Interface mutations in a minibinder designed against HiuH

The target was HiuH, a transthyretin-related family protein from Commensalibacter.

Target sequence: MTVIQIINQLSVDEFIRQFENVFEHSPWVAQAIVNYRPFASVEQMVNIMGDIVQQADIEKKLVLIRSHPELGYDKIRLTTESQNEQNRAKLRNLTNQERKKLIELNEAYKNKFNFPFVVCVTNHNNYTAIIHALRTRLQSSSEQEIDTAINEIIQIASYRVQNVILNLESNFQLSLSTHILDLVSGSPAPNVKIVLYYNEIIIFEGKTNHDGRCNLSNLTDPLKPGSYQFAFYIADYFKKQNYPTTNPPFLDIIRVDFGLAKGKGHYHVPLLVSPYGFSTYRGS

Starting binder sequence: GDEEELIEDLRQIVIKIPRLLEYIRKEFEESGELSKEEIEEMLSIIGRQMASIMLTDLVERRKMR

Co-folded model of the target and the binder:
């Protein structure tokens, strides 16, 4: 399932919850577009959001602009995600003279337009670029500057949408792990053969590592919702440990049928085991 | 003697359970789904299950003697 298919299938309430903060304190944008689903792409959805904002009446535009924090040294440092860490670092270490100039121009801007200066830091990534933008935009008419500020807000929103997308993909992408603890030794169980089945078809075959773990999140095919089975080859393991058992052993292969539900993310299914008993549970 | 062997086996069970529970505690803490109090409740339940399994193993091993 693609991320746009996920978005198109969200309930109305969940869609709004996911996208309500894309525009600062302005959930009306998400509310306005929820019924435009199905969207053909994330790009189309973002463009529709932009169109809704650009076609809004002047009062809504002004409220949106005024909902943003004022530009300042501390607020520059609060911008954007980790992929822009180098740009954030450049803005974090302003001199006192640079800070004074920024404050001066920001006050002049607010006095002229009666709303805060809004800039997408990804596009203006150092002091010189921000000062140049401030000086240039101070020369604009109020009508022109509203349009410019709205375009910057739309750019900020596009980056916020990307973060929402990443979070949705993480929450809907199923993953599975296990951890085997050997109750005889009191330690993790290394080199235990594990087979994983989806609808009776083998989708993984391997052994636990030195820490008794097997992480299945990197399978060739993504995990699907449905019915699964682990097969843990514990008799072979205890034999290799030279632990005496009966012949045949009481426990041989421990098979656990379990389900992965749509949208539930990560499942951890550990095994606590001895030759004569075991326990398993959903570990997370 | 036989009594000394049993006491040592029981002592090993007492030692192993807290060590094993720390692996499980870390997994619950990493998931972030449970409160600290809920994790302690789960560890208590799991610890009792471990003890039951380990004692069963000890009885079966002694039957093989």
């Amino acid at each position: 399932m693609t991320v746009i298919q996920i978005i198109n299938q969200l309930s109305v309430d969940e869609f709004i919850r996911q996208f309500e903060n894309v525009f600062e304190h302005s959930p009306w944008v998400a509310q306005a577009i929820v019924n435009y689903r199905p969207f053909a792409s994330v790009e189309q959805m973002v463009n529709i959001m932009g169109d809704i904002v650009q076609q809004a009446d002047i009062e809504k535009k002004l409220v949106l602009i005024r909902s943003h924090p004022e530009l300042g040294y501390d607020k520059i440092r609060l911008t954007t995600e980790s992929q822009n860490e180098q740009n954030r670092a450049k803005l974090r270490n302003l001199t006192n003279q640079e800070r004074k100039k920024l404050i001066e121009l920001n006050e002049a801007y607010k006095n002229k337009f009666n709303f805060p200066f809004v800039v997408c830091v990804t596009n203006h990534n150092n002091y010189t670029a921000i000062i140049h933008a401030l000086r240039t935009r101070l020369q604009s008419s109020s009508e022109q500057e509203i349009d410019t500020a709205i375009n910057e807000i739309i750019q900020i929103a596009s980056y916020r949408v990307q973060n929402v997308i990443l979070n949705l993909e993480s929450n809907f992408q199923l993953s599975l792990s296990t951890h085997i603890l050997d109750l005889v030794s009191g330690s993790p169980a290394p080199n235990v053969k594990i087979v994983l089945y989806y609808n009776e078809i083998i989708i993984f075959e391997g052994k636990t590592n030195h820490d008794g773990r097997c992480n299945l999140s990197n399978l060739t095919d993504p995990l699907k919702p449905g019915s699964y089975q682990f097969a843990f080859y514990i008799a072979d393991y205890f034999k290799k440990q030279n632990y005496p058992t009966t012949n045949p052993p009481f426990l041989d292969i421990i098979r656990v049928d379990f389900g992965l539900a749509k949208g539930k993310g990560h499942y951890h299914v550990p095994l606590l085991v001895s030759p004569y008993g075991f326990s398993t549970y959903r570990g997370s | 003697g036989d009594e000394e062997e049993l006491i040592e086996d029981l002592r090993q069970i007492v030692i192993k359970i807290p060590r094993l529970l720390e692996y499980i505690r870390k997994e619950f803490e990493e998931s972030g789904e449970l409160s600290k109090e809920e994790i302690e409740e789960m560890l208590s339940i799991i610890g009792r299950q471990m003890a039951s399994i380990m004692l069963t193993d000890l009885v079966e091993r002694r039957k093989m003697r």

All complexes were computed models, and the binding outcomes drawn from them were predictions rather than measurements.

L20E left the first candidate a weaker predicted binder. In helix 1 of the binder, L20 had rested against target L181, L183 and G186. Glutamate formed a hydrogen bond to the backbone of target S187 but lost L181, and the new bond probably did not repay the cost of placing a charge beside nonpolar side chains. The starting design remained the parent sequence.

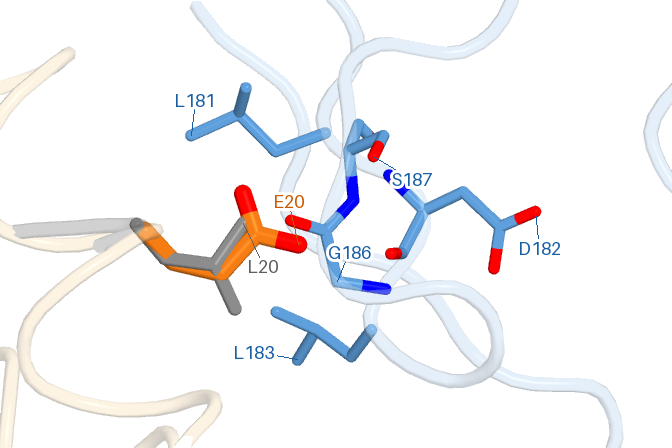
Binder mutation L20E is shown with the old side chain in gray, the new one in orange, and target L181, L183, G186 and S187 in blue. Here and below, any dashes link polar atoms that lie close in one sampled model; the text counts only contacts that most of the models share.

The predicted effect of D57T on binding was favorable. Aspartate at this helix 2 position had only lain against target S274, whereas threonine kept the contact and added a hydrogen bond. A neutral hydroxyl, able to donate or accept such a bond, apparently suited the site better than a carboxylate. D57T entered the parent sequence.

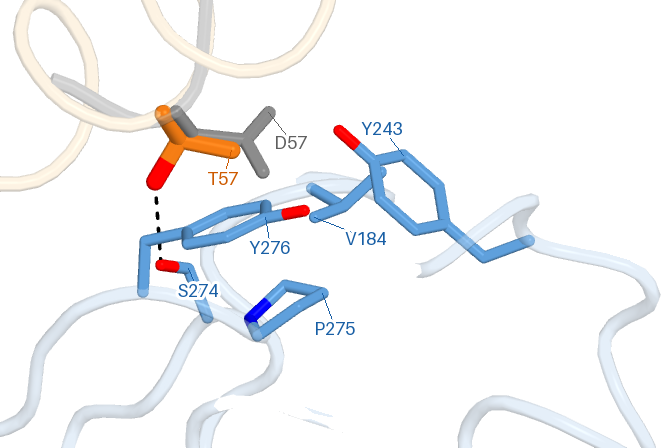
Binder mutation D57T is shown with target V184, Y243, S274, P275 and Y276.

The next candidate carried F28T/E60F, which tended to worsen predicted binding and was set aside. The ring of binder F28 in helix 1 had met target G283 and S284, but threonine only grazed S284. In helix 2, phenylalanine at position 60 contacted target Y276 as glutamate had. Binder Y23 also lost contact with target H179. Removal of the F28 ring was a plausible cause, although neither mutation was tested alone.

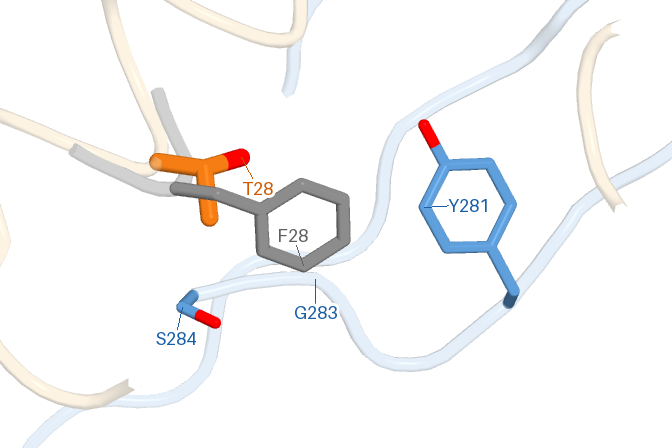
Binder mutation F28T is shown with target Y281, G283 and S284.

K36E left the design about as good a binder in the predictions. Neither side chain at this helix 2 position made a lasting contact with the target, which probably explained why a charge reversal mattered so little. The parent sequence kept K36.

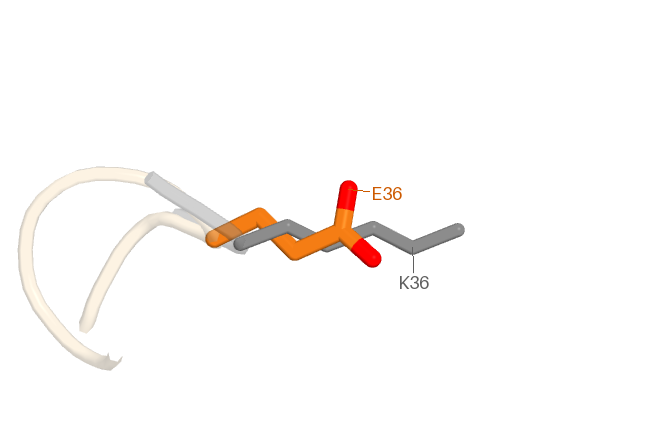
Binder mutation K36E is shown with no target residue near enough to draw.

For K16Q/M50F, the computed effect on binding was strongly unfavorable. Binder K16 in helix 1 had hydrogen-bonded to the backbone of target V184 and lain along S185 and G186. Glutamine bonded to the V184 and S185 backbones and still touched G186. In helix 2, phenylalanine at position 50 kept methionine's contact with target L272 and also reached L183, a target residue that binder M54 gained and binder L20 lost. The rigid ring may have disturbed this nonpolar patch, but the contacts did not account for so large a decline. Neither mutation was retained.

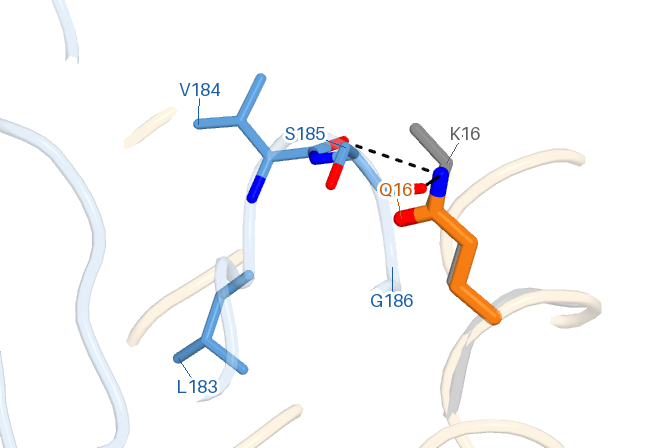
Binder mutation K16Q is shown with target L183, V184, S185 and G186.

Next came E27N, which tended to leave predicted binding unchanged. Binder E27 in helix 1 had formed hydrogen bonds to target H179 and H268 and a salt bridge with R213. The shorter, neutral asparagine lost H268 but hydrogen-bonded to H179 and R213, suggesting that this polar cluster did not require a negative partner. E27 stayed in the parent sequence.

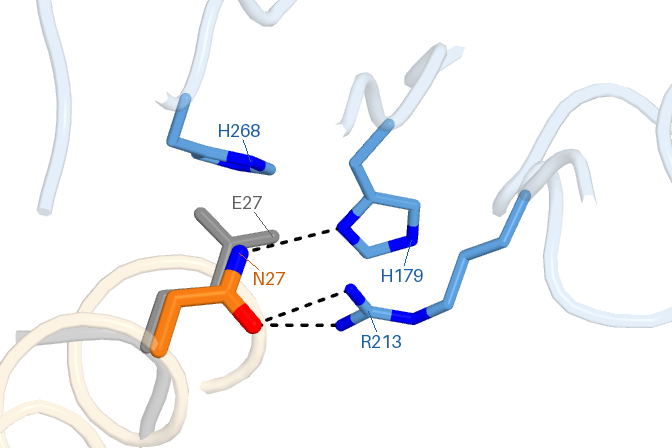
Binder mutation E27N is shown with target H179, R213 and H268.

Q49G/E60M, both in helix 2, yielded a binder of similar predicted strength and was not carried forward. Glycine removed the hydrogen bond from binder Q49 to target S279, while methionine preserved the contact of position 60 with target Y276. Binder M50 shifted from target L272 to L183. The bond to S279 thus appeared dispensable, unless the two mutations offset each other.

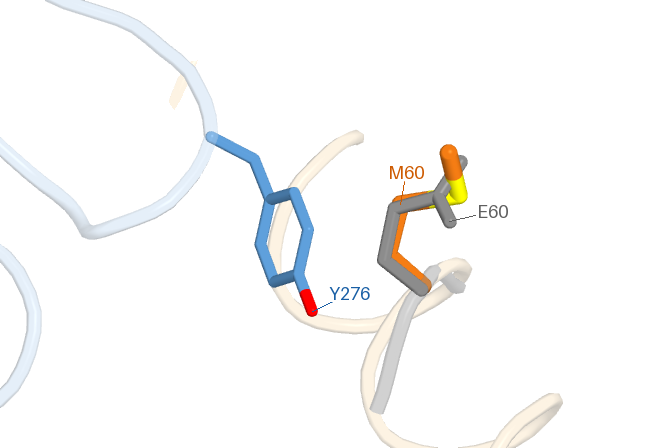
Binder mutation E60M is shown with target Y276.

The modeled effect of R19Q/R61I on binding was unfavorable. Binder R19 in helix 1 had hydrogen-bonded to the backbone of target S185 and G186, whereas the shorter glutamine scarcely reached G186. Isoleucine at position 61 in helix 2 kept arginine's contact with target Y243. The lost backbone bonds offered the likelier explanation, though the pairing left this unproven. The parent sequence retained both arginines.

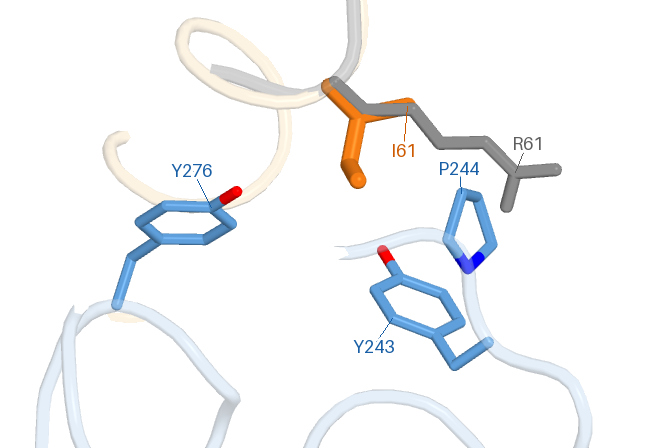
Binder mutation R61I is shown with target Y243, P244 and Y276.

Another candidate combined R19S/I53S, which sharply worsened predicted binding and was dropped. Serine at binder position 19 made no stable target contact, so the backbone bonds were again absent. In helix 2, I53 had packed against target L183, G277 and F278, of which serine retained only G277. Losing both a polar anchor and nonpolar bulk could explain the size of the decline, but their shares could not be separated.

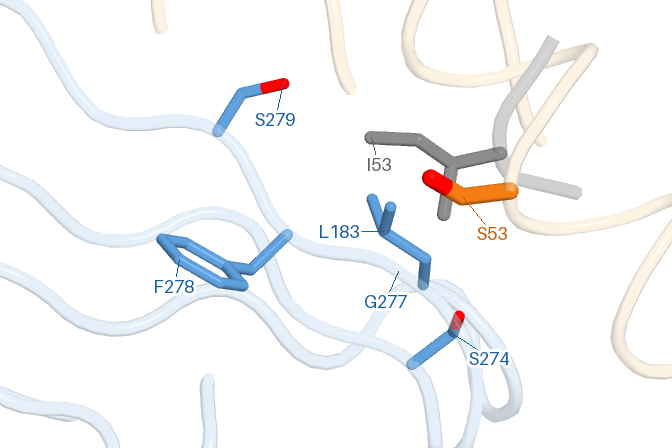
Binder mutation I53S is shown with target L183, G277 and F278.

T57V left the design a much weaker predicted binder. Valine resembles threonine in size and branching but has a methyl group in place of the hydroxyl. It lost the hydrogen bond to target S274 and only brushed that residue and nearby V184, Y243, P275 and Y276. Together with the aspartate result, this pointed to the hydroxyl as the useful feature, and T57 was kept.

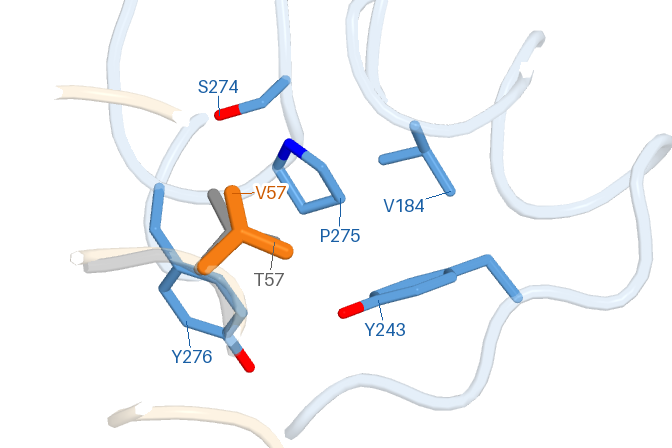
Binder mutation T57V is shown with target V184, Y243, S274, P275 and Y276.

K16D had an unfavorable effect on computed binding. Aspartate still touched target G186 but lost lysine's hydrogen bond to the V184 backbone and its contact with S185. Binder R19 also lost its bond to target S185, and binder L20 its contact with target L183. A short acidic side chain was probably a poor partner for the backbone carbonyls of this loop. K16 remained in place.

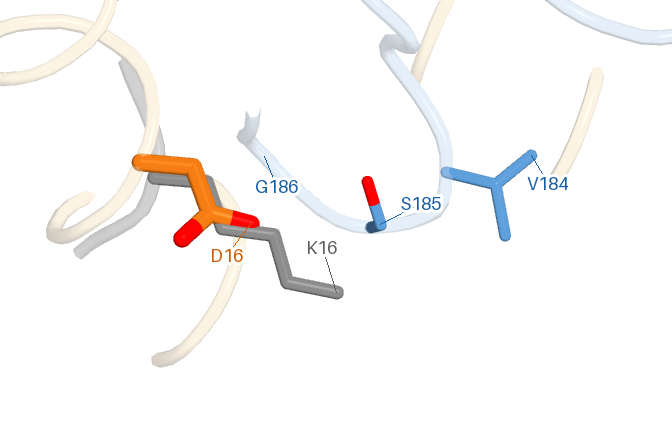
Binder mutation K16D is shown with target V184, S185 and G186.

The following candidate carried L20T/M50F, which greatly worsened predicted binding and was discarded. In the parent sequence, binder L20 had contacted target L181, L183 and G186, and binder M50 had contacted target L272. The mutant could not be placed reliably on the target, so no new contacts could be read. Both candidates containing M50F fared very poorly, which cast suspicion on the ring without isolating its effect.

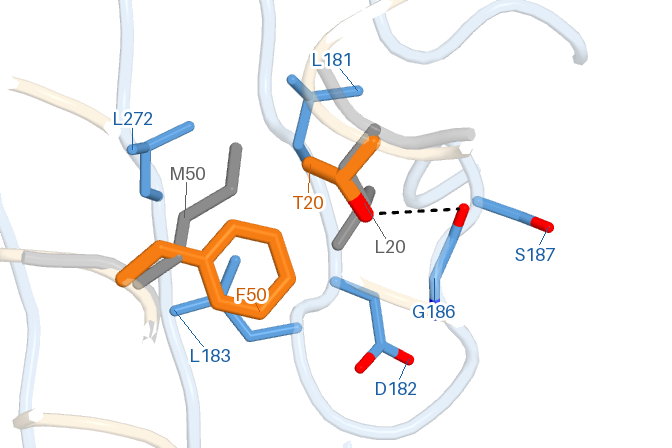
Binder mutations L20T/M50F are shown with target L181, L183, G186 and L272.

S31A made the design a stronger predicted binder. Serine and alanine at this helix 1 position both sat against target S284, so the contacts did not explain the gain. Alanine favors helices more than serine does and has no hydroxyl to strip of water, and either property might have helped. S31A joined D57T in the parent sequence.

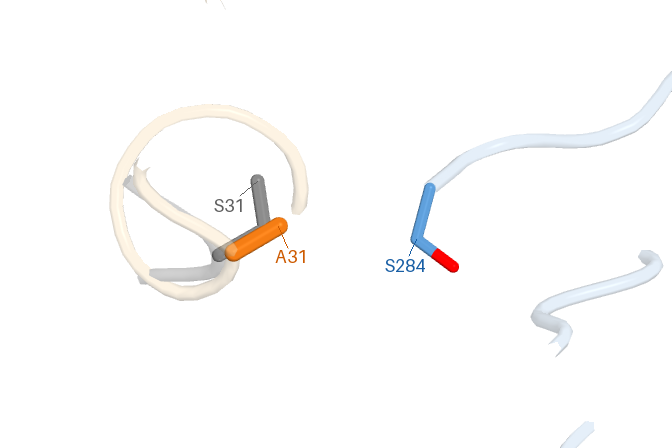
Binder mutation S31A is shown with target S284.

The predicted effect of L20V on binding was essentially nil. Valine kept leucine's contacts with target L181, L183 and G186 but not S187, and binder M50 moved from target L272 to L183. Unlike glutamate, a smaller nonpolar side chain seemed adequate for this patch. The parent sequence kept L20.

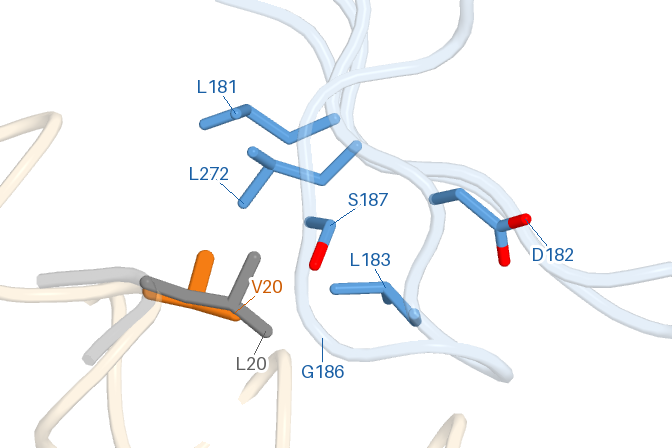
Binder mutation L20V is shown with target L181, L183, G186, S187 and L272.

Then came Y23I/M42R, which tended to improve predicted binding. Binder Y23 in helix 1 had spanned target H179, L181 and P188, whereas isoleucine touched only L181. In helix 2, M42 had made no persistent contact, and arginine just reached target R282. Binder F28 gained contact with target Y281, while binder L20 lost target L183. The helices may have settled more favorably, but the contacts gave no clear reason and neither mutation could be credited alone. Both entered the parent sequence.

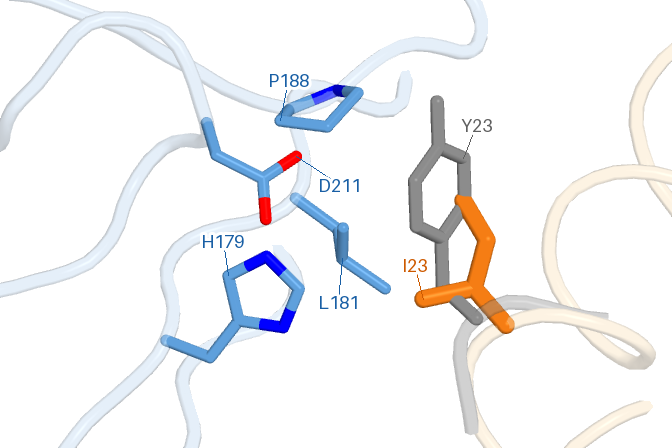
Binder mutation Y23I is shown with target H179, L181, P188 and D211.

In this updated parent sequence, L20V again left predicted binding about equally good. Valine matched leucine's contacts with target L181 and G186. Binder M50 once more exchanged target L272 for L183, and binder A31 lost contact with target S284. Nonpolar character appeared to matter more than exact length at position 20, and leucine was retained.

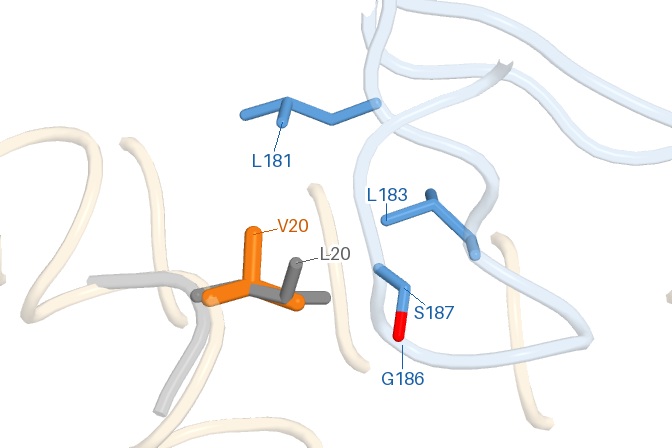
Binder mutation L20V is shown with target L181, L183, G186 and S187.

The best design overall carried Y23I/S31A/M42R/D57T. Its interface was modeled with confidence, and it was predicted to bind far better than the starting design.

Final binder sequence: GDEEELIEDLRQIVIKIPRLLEIIRKEFEEAGELSKEEIEERLSIIGRQMASIMLTTLVERRKMR

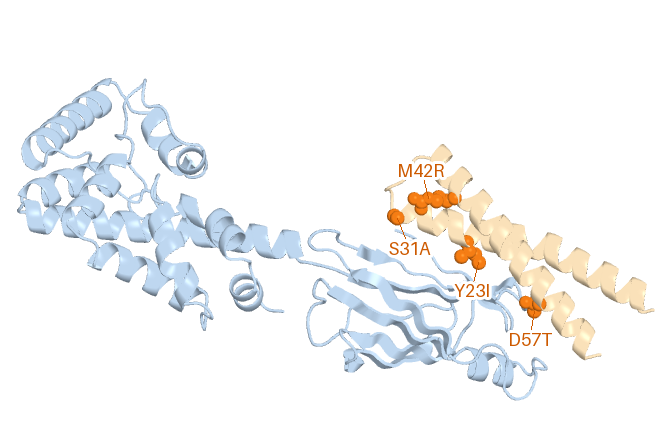
The final complex is shown with the target in pale blue, the binder in pale orange and the side chains changed by Y23I/S31A/M42R/D57T as orange spheres.

Taken together, the predictions favored a nonpolar center flanked by polar anchors. Binder L20, I23, I24, M50, I53 and M54 covered the patch formed by target L181, L183 and L272, with valine also tolerated at position 20. The clearest polar preference was for threonine at binder position 57, whose hydroxyl could bond to target S274. Long hydrogen-bond donors, binder K16 and R19, suited the backbone of target V184 to G186, and either glutamate or asparagine at binder position 27 served beside target H179 and R213. Near target Y281 to S284, the favored binder had an aromatic F28 and a small A31, and I23 and R42 were favored as a pair.

The predictions disfavored acidic residues at binder positions 16, 20 and 57, and especially valine at 57. On the less direct evidence of paired mutations, they also argued against shortening binder R19, placing small polar residues at positions 28 or 53, or introducing phenylalanine at position 50.